The target was a glutathione transferase from Aculeata, and the sequence used may be one domain of it.

Target sequence: MLVADRRKVAQSTAICRYLAKQYDLAGKTDWANLHIDATVDTIHDIRHRIAAFHYEEDEKVKAAKRKAAEETLLFILERLDQQVKENDGYFYDGTLSWADLTFVALLDYLNFMYKSDLIENYENLKLLEKKVLLLPKIKNWIERRPVSEF

Starting binder sequence: MSKYYFLALYKQLRLFAGAFMYQEEKKKDDDDDDDDDDDDDEKKEKKEKKLKLLQAIMKEFYEWWKEYDEDQ

Folding the sequences together gives this model.
């Protein structure tokens, strides 16, 4: 299976893009998917930028890397926040897509690495997270656990 | 890879399942006025097959994570 091999973890975005197309969470045209995919790439760019200083072991170097990265991070976040505003509360064309789900799914992990609330000052991103998590079917599935695990 | 990234990926799959179900419910609300029983059965079967596939993928991903975590 696509996710059964430890070596395939680095391909997680490709797997999620495939699943998005299979489950009608991608765009309906190539143009729409260009924009949705670009948004997903931007979200992962944020992840990579935060990870670059999060995993630094020397505290002085970590603090310097964090400070150097923050201007670019805040610029990217402001652009994403404005994008949600301009698209009626979603990343693309007023409709739910896997870009929205990717953002919401990763946010706890991003905050863990960042050591604070990454979107504290970005109201449209906050509203997007709340809207996604409050959708009735999504809320139900977020609370489910694998039978064998817990 | 950290435990928290695995949990985020698992949450992403759960969100996909929930979003799929939400979108399928909205499609029923937009259907025409004609009541086509054959279409209803076919739509239900396709929906159930997609949901079972996603659940199987989620189970495999979770089992892979458990194996990875045990190797740490």
């Amino acid at each position: 299976m696509l996710v059964a091999d430890r070596r395939k973890v680095a391909q997680s975005t490709a797997i999620c893009r495939y699943l998005a197309k299979q489950y009608d969470l991608a765009g309906k045209t190539d143009w729409a998917n260009l924009h949705i995919d670009a948004t997903v790439d931007t979200i992962h760019d944020i992840r990579h930028r935060i990870a670059a200083f999060h995993y630094e072991e020397d505290e002085k170097v970590k603090a310097a890397k964090r400070k150097a990265a923050e201007e670019t991070l805040l610029f990217i976040l402001e652009r994403l926040d404005q994008q949600v505003k301009e698209n009626d509360g979603y990343f693309y064309d007023g409709t739910l897509s896997w870009a929205d789900l990717t953002f919401v799914a990763l946010l706890d992990y991003l905050n863990f690495m960042y050591k604070s609330d990454l979107i504290e000052n970005y109201e449209n991103l906050k509203l997007l997270e709340k809207k996604v998590l409050l959708l009735p079917k999504i809320k139900n599935w977020i609370e489910r656990r694998p039978v064998s695990e817990f | 890879m950290s435990k928290y990234y695995f949990l985020a990926l698992y949450k992403q799959l759960r969100l996909f399942a929930g979003a799929f179900m939400y979108q399928e419910e909205k499609k029923k609300d937009d259907d025409d006025d004609d009541d086509d029983d054959d279409d209803d059965d076919e739509k239900k079967e396709k929906k159930e097959k997609k949901l079972k596939l996603l659940q199987a993928i989620m189970k495999e991903f979770y089992e892979w994570w458990k194996e990875y975590d045990e190797d740490q």

Every structure, contact and binding outcome described here was computed from a modelled interface, and none was measured.

## F to L at position 20

Carrying F to L at position 20, the complex with the target was predicted to be less stable than the best design so far, here the starting design. F20 sat on the binder's first helix, where its ring lay against the target's Y23. The variant had no reliable modelled placement, so the contacts of L20 are unknown. Leucine is greasy but not aromatic, and the loss of a ring facing a tyrosine may have mattered. The starting design was kept.

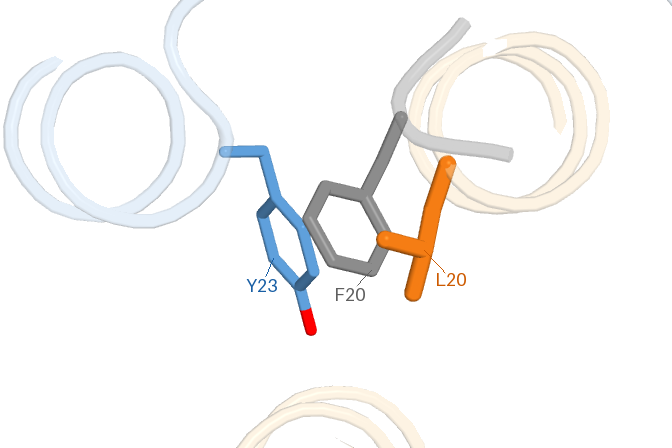
Close-up of F to L at position 20, with the old side chain in gray, the new one in orange and the target's Y23 in blue. Throughout, dashed lines are the polar contacts of just the one model drawn; the description keeps to bonds found in a majority of the models.

## Y to L at position 10

Y to L at position 10 was predicted to leave the binder's hold on the target looser than in the best design so far. Y10, also on the first helix, rested against the target's P146. The model did not settle on a trustworthy position for L10, so no replacement contact can be described. Prolines often pair well with aromatic rings, which leucine lacks, and this is a plausible reason for the loss. Y10 was retained.

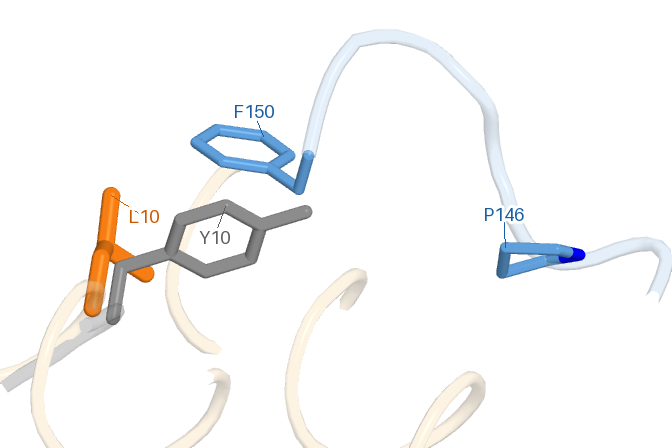
Close-up of Y to L at position 10, with the target's P146 and F150.

## E to W at position 25

The predicted binding verdict for E to W at position 25 was that it worsened. E25 lay towards the end of the first helix, in contact with the target's K137. How W25 would have sat is uncertain, as the variant's pose was unreliable. The substitution removed a negative charge beside a positively charged lysine, and that probably suited this spot less well. The best design so far kept its glutamate.

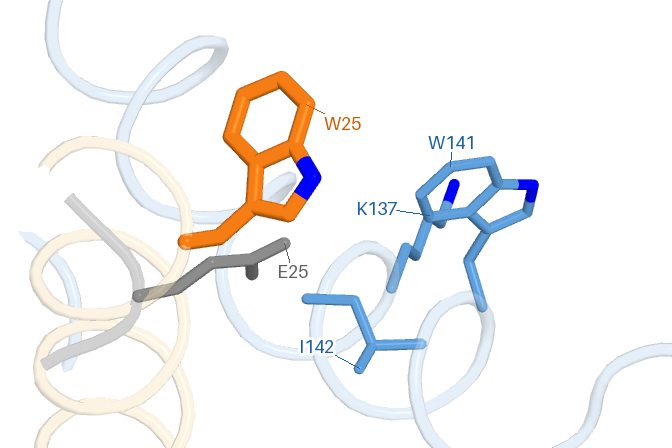
Close-up of E to W at position 25, with the target's K137, W141 and I142.

## K to R at position 11

Relative to the best design so far, K to R at position 11 was predicted to disfavor complex formation with the target. On the first helix, K11 formed a salt bridge with the target's D108 and lay against A105. Arginine keeps the positive charge, so charge alone does not account for the result. It is also bulkier, and may have fitted less well beside A105, but without a dependable pose for R11 this remains a guess. K11 stayed.

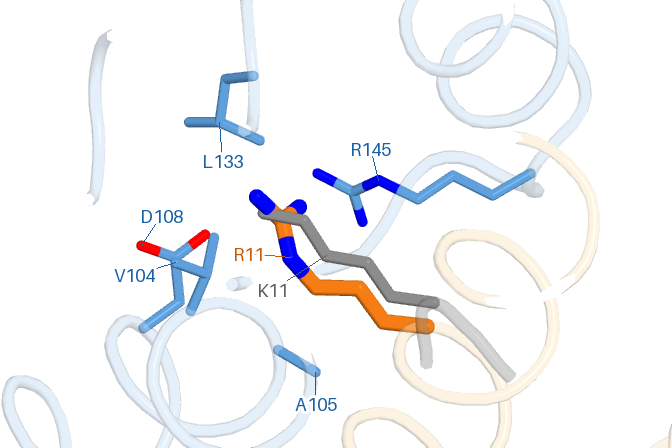
Close-up of K to R at position 11, with the target's V104, A105, D108, L133 and R145.

## L to A at position 54

L to A at position 54 was predicted to make a much looser binder than the best design so far. L54, on the second helix, covered the target's Y23 with its side chain, while its backbone hydrogen-bonded to the same residue. The contacts of A54 could not be read with any confidence. Alanine has a far smaller greasy surface, so poorer cover over Y23 is a likely cause. The leucine was kept.

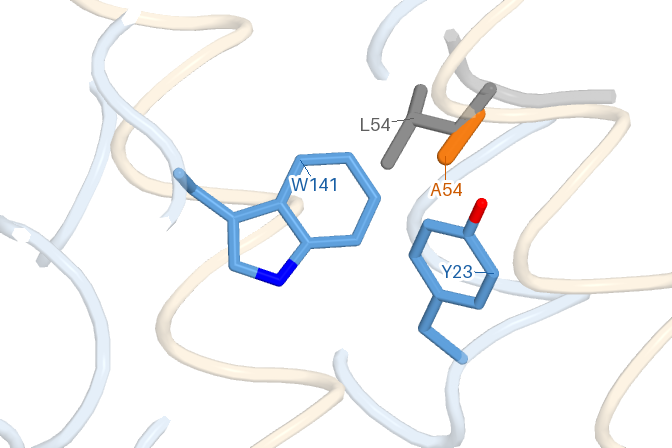
Close-up of L to A at position 54, with the target's Y23 and W141.

## K to R at position 50 and L to Y at position 53

Carrying K to R at position 50 and L to Y at position 53, the complex was predicted to be less stable than the best design so far. Both residues sat on the second helix. K50 lay against the target's Y23 and hydrogen-bonded to it through its backbone, while L53 only grazed that tyrosine. Neither new side chain was placed reliably. The first substitution preserved charge and the second altered a marginal contact, so the known contacts do not explain the loss, nor can it be assigned to either change. Neither was adopted.

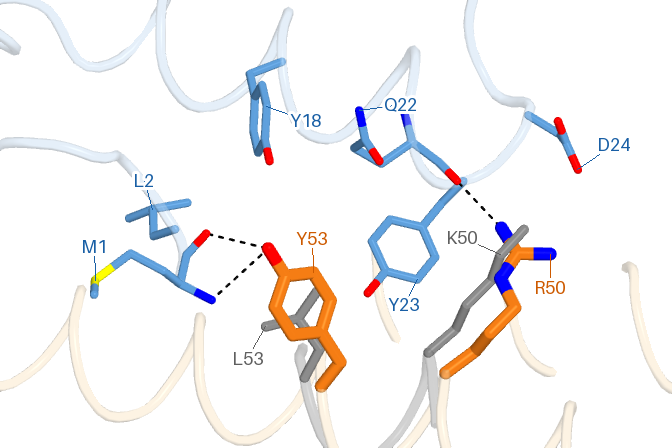
Close-up of K to R at position 50 and L to Y at position 53, with the target's M1, L2, Y18, Q22, Y23 and D24.

## E to R at position 24 and K to F at position 27

E to R at position 24 and K to F at position 27 were together predicted to leave the binder's hold on the target much looser than in the best design so far. Near the end of the first helix, E24 sat close to the target's D24, a like charge, whereas K27 made a salt bridge with that aspartate. R24 might have been expected to help by reversing the repulsion. Losing the positive charge of K27 could have outweighed this, but the pair was never separated and the variant's pose was unclear. E24 and K27 both remained.

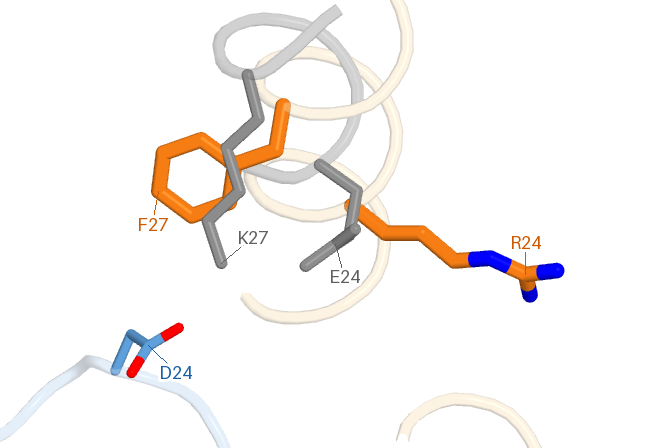
Close-up of E to R at position 24 and K to F at position 27, with the target's D24.

## Y to I at position 4 and A to L at position 17

For Y to I at position 4 and A to L at position 17, the predicted binding verdict was again that it worsened. Y4, at the start of the first helix, contacted the target's Y109 and F112, and A17, farther along, touched W141. The new contacts could not be resolved. Isoleucine brings no ring to the aromatic pair, and leucine adds bulk beside W141; either might have contributed, and the result does not say which. The best design so far was unchanged.

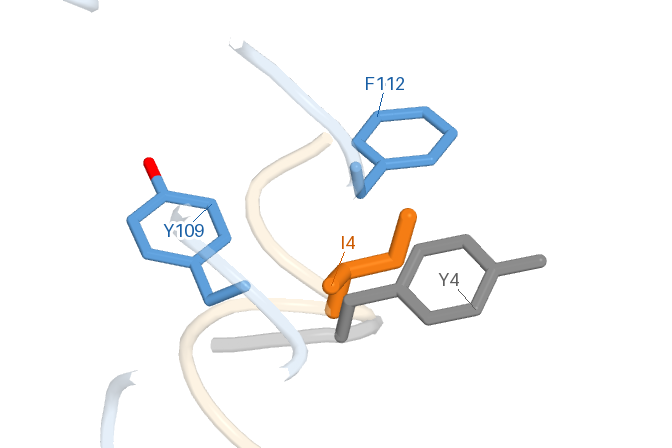
Close-up of Y to I at position 4, with the target's Y109 and F112.

## A to M at position 8 and D to Y at position 71

Relative to the best design so far, A to M at position 8 and D to Y at position 71 were predicted to disfavor complex formation. A8, on the first helix, met the target's L106, while D71, near the end of the second, made only slight contact with R6. No firm pose emerged for the variant. Methionine is much larger than alanine and may have been crowded at position 8, though the effect of Y71 was not isolated. Both original residues were kept.

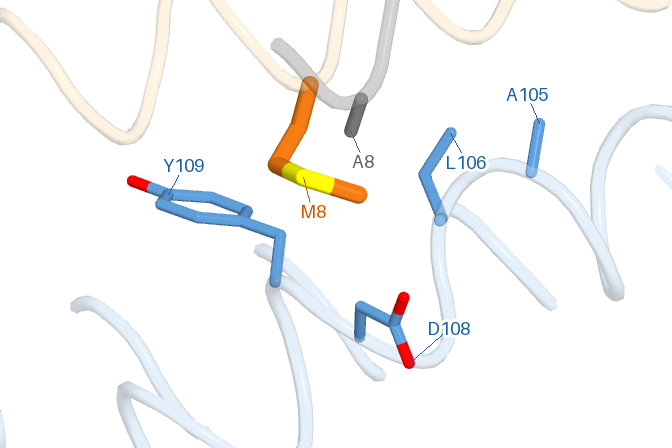
Close-up of A to M at position 8, with the target's A105, L106, D108 and Y109.

## L to E at position 51 and L to I at position 53

L to E at position 51 and L to I at position 53 were predicted to make a much looser binder than the best design so far. On the second helix, L51 lay against the target's W141, and L53 was at the margin of Y23. The modelled placement was too uncertain to show where E51 or I53 went. A charged side chain is poorly suited to replace a greasy one against tryptophan, so L51E is the likelier culprit, although the two were tested only together. Neither was carried forward.

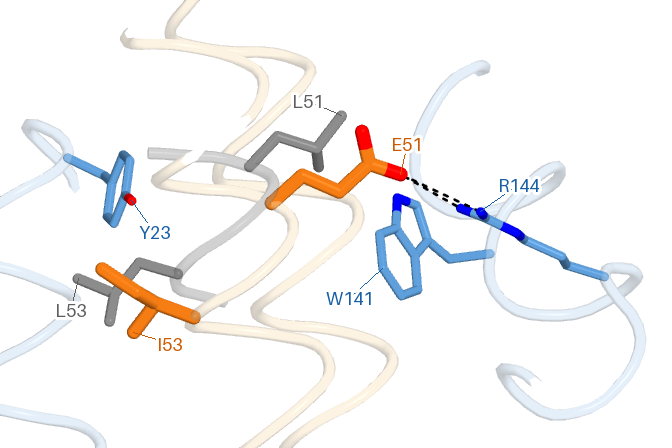
Close-up of L to E at position 51 and L to I at position 53, with the target's Y23, W141 and R144.

## Q to L at position 12

Carrying Q to L at position 12, the complex was predicted to be far more stable than the best design so far. Q12, on the first helix, had touched the target's C16 and A105 and hydrogen-bonded to T102. L12 gave up that hydrogen bond but kept C16 and A105, and added contacts with L101 and T102. The surroundings were largely nonpolar, which probably suited leucine better than a polar amide. L12 was carried forward in a new best design.

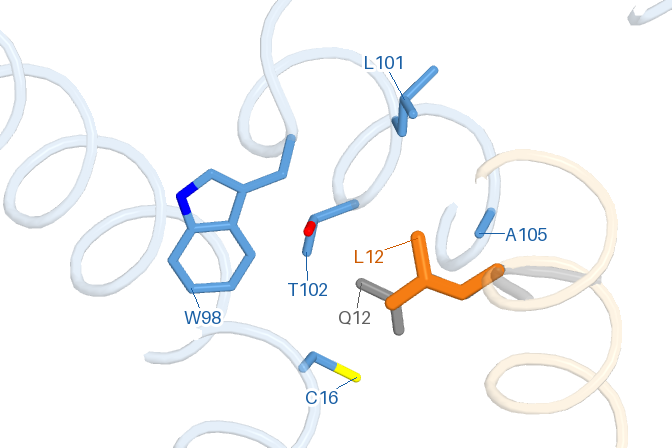
Close-up of Q to L at position 12, with the target's C16, W98, L101, T102 and A105.

## Y to M at position 5 and L to M at position 12

Y to M at position 5 and L to M at position 12 were predicted to leave the hold on the target much looser than in the best design so far. Y5 had hydrogen-bonded to the target's S12 and lain against R47, L106 and Y109; M5 kept only Y109 and picked up V9. M12 touched the same four residues as L12. The visible losses therefore centred on position 5, where methionine cannot supply tyrosine's hydroxyl, but the two effects were not separated. Y5 and L12 were retained.

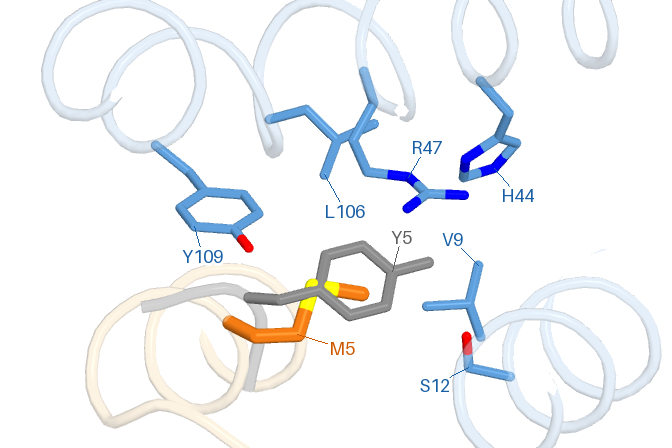
Close-up of Y to M at position 5, with the target's V9, S12, H44, R47, L106 and Y109.

## A to G at position 17 and M to E at position 21

The predicted binding verdict for A to G at position 17 and M to E at position 21 was that it improved. On the first helix, A17 had rested on the target's W141, and G17 made only faint contact there and with Y23. M21 had touched K137; E21 kept that contact, and added both packing and a hydrogen bond to W141. A negative charge near K137 is a reasonable explanation, though G17 was not tested apart from it. The gain came despite the loss of Y5's hydrogen bond to S12. Both substitutions were carried forward.

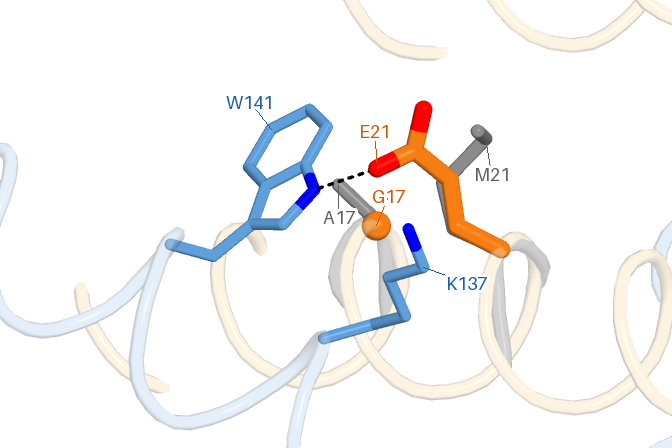
Close-up of A to G at position 17 and M to E at position 21, with the target's K137 and W141.

## L to M at position 54 and D to L at position 71

Relative to the best design so far, L to M at position 54 and D to L at position 71 were predicted to favor complex formation. M54 held the same target residues as L54, Y23 and W141, with a backbone hydrogen bond to Y23 present again. D71 had scarcely met the target's M1, whereas L71 lay against L2. Greasy contact with L2 may have helped, but the pair was not split. Elsewhere, Y5 regained its hydrogen bond to S12 and R14 its bond to the backbone of I142, while F16 lost contact with Y23. M54 and L71 both joined the best design so far.

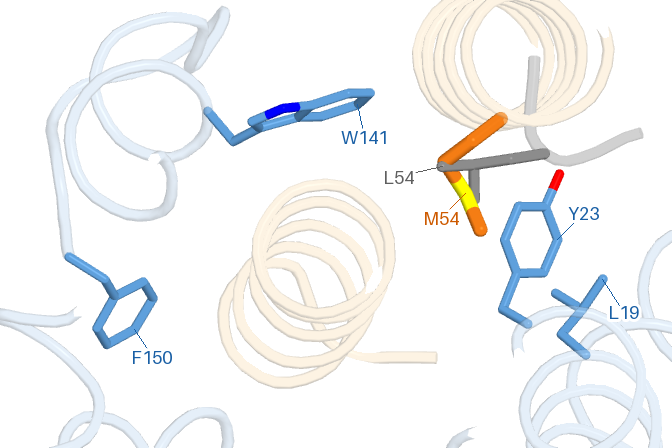
Close-up of L to M at position 54, with the target's L19, Y23, W141 and F150.

## L to M at position 15 and Y to W at position 68

L to M at position 15 and Y to W at position 68 were predicted to make a looser binder than the best design so far. L15, on the first helix, reached the target's L101, V104, A105, I138 and I142; M15 lost L101 and I138. On the second helix, Y68 had only skimmed L2 and R6, and W68 held nothing consistently. Methionine is also nonpolar, so a poorer fit, rather than polarity, may lie behind the loss at position 15. Neither substitution was kept.

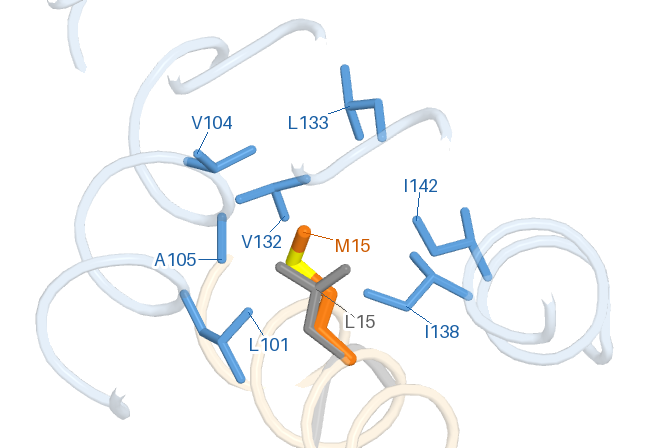
Close-up of L to M at position 15, with the target's L101, V104, A105, V132, L133, I138 and I142.

## F to Y at position 6 and L to V at position 51

Carrying F to Y at position 6 and L to V at position 51, the complex was predicted to be less stable than the best design so far. F6 had no lasting contact with the target, and Y6 gained only a weak one with K8. V51 still lay against W141, as L51 had. Valine is smaller and may have covered the tryptophan less fully, but the contacts themselves explain little. F6 and L51 stayed.

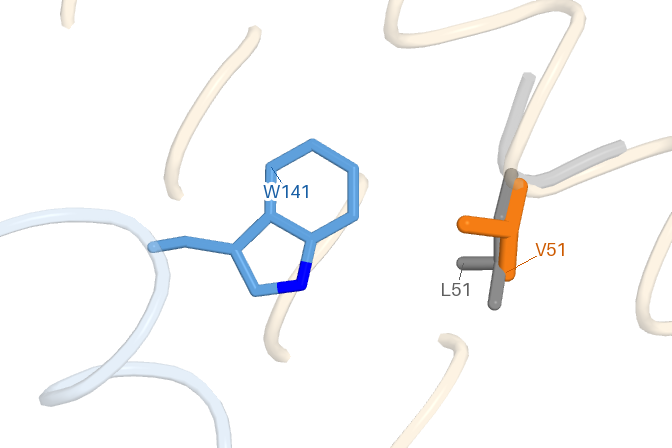
Close-up of L to V at position 51, with the target's W141.

## S to M at position 2 and F to M at position 16

S to M at position 2 and F to M at position 16 were predicted to leave the hold on the target much looser than in the best design so far. S2, in the leading loop, had lightly touched the target's Y55 and Y109; M2 moved to M1 and V9. F16, on the first helix, had filled a site formed by C16, L19, A20, L25, W98 and L101, and M16 lost L19 and A20. R14 also lost its hydrogen bond to the backbone of I142. The missing aromatic ring at position 16 is a plausible cause, with M2's share unknown. Both original residues were retained.

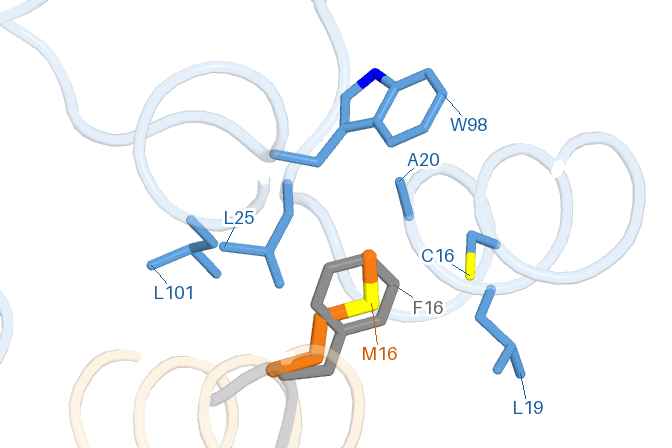
Close-up of F to M at position 16, with the target's C16, L19, A20, L25, W98 and L101.

## L to M at position 15 and F to M at position 16

For L to M at position 15 and F to M at position 16, the predicted binding verdict was that it worsened greatly. M15 lost the target's L101 and I142, and M16 lost W98 while keeping the rest of its site. Y4 gained a hydrogen bond to E149, but R14 again lost its bond to the backbone of I142. Replacing a ring beside W98 with a flexible chain may have cost binding, although the two substitutions were not separated. L15 and F16 remained.

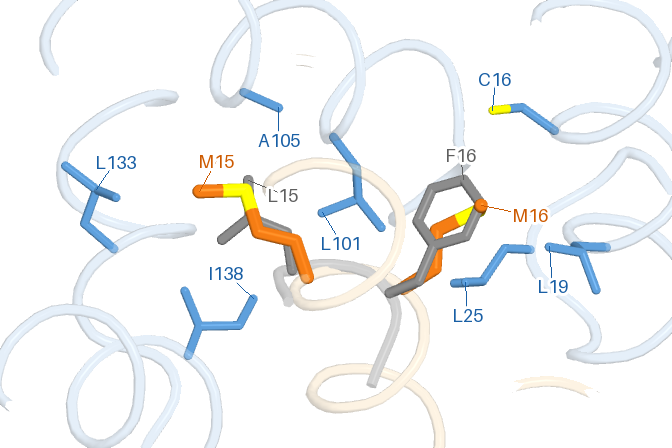
Close-up of L to M at position 15 and F to M at position 16, with the target's C16, L19, L25, L101, A105, L133 and I138.

## The overall best design

The best design overall was the one carrying L12, G17, E21, M54 and L71, and it was predicted to bind far better than the starting design.

Final binder sequence: MSKYYFLALYKLLRLFGGAFEYQEEKKKDDDDDDDDDDDDDEKKEKKEKKLKLMQAIMKEFYEWWKEYDELQ

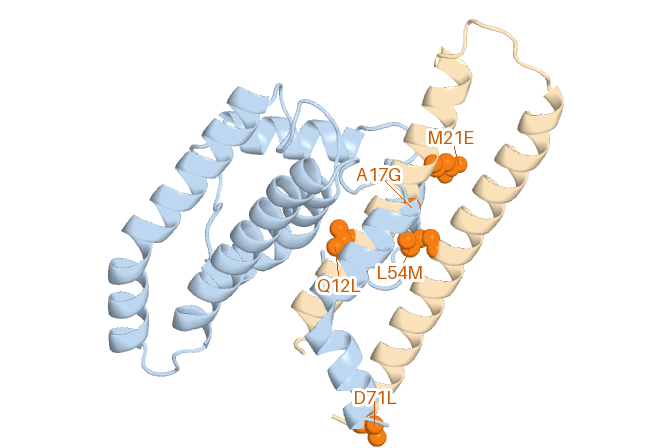
The whole final complex, with the target in pale blue, the binder in pale orange and the side chains that differ from the start as orange spheres.

## What this target wants from a binder

The predictions favored a greasy first helix set against the target's nonpolar helices. Position 12 gave the clearest lesson, since leucine alone brought a large predicted gain over glutamine among C16, L101, T102 and A105. Next to it, L15 and F16 appeared worth keeping: methionine fared worse at each, though never when tested alone.

Aromatic side chains were favored at position 20 against Y23 and at position 10 against P146. They also seemed to suit positions 4 and 5, where the evidence came from paired substitutions; at position 5, tyrosine added a hydrogen bond to S12.

Charge mattered around the edges. The predictions favored lysine over arginine at position 11, near D108, and glutamate over tryptophan at position 25, near K137. E21 probably helped beside K137 and W141, but it arrived with G17. K27 may be useful near D24, with similar doubt.

On the second helix, position 54 needed a sizeable greasy side chain over Y23 and W141: alanine was strongly disfavored, while methionine came in with a gain shared with L71. Leucine looked best at position 51, against W141, where a charge should probably be avoided. The predictions also advised against trimming side chains that cover Y23, against swapping rings for flexible chains, and against assuming that a similar residue, or an unchanged set of contacts, will preserve binding.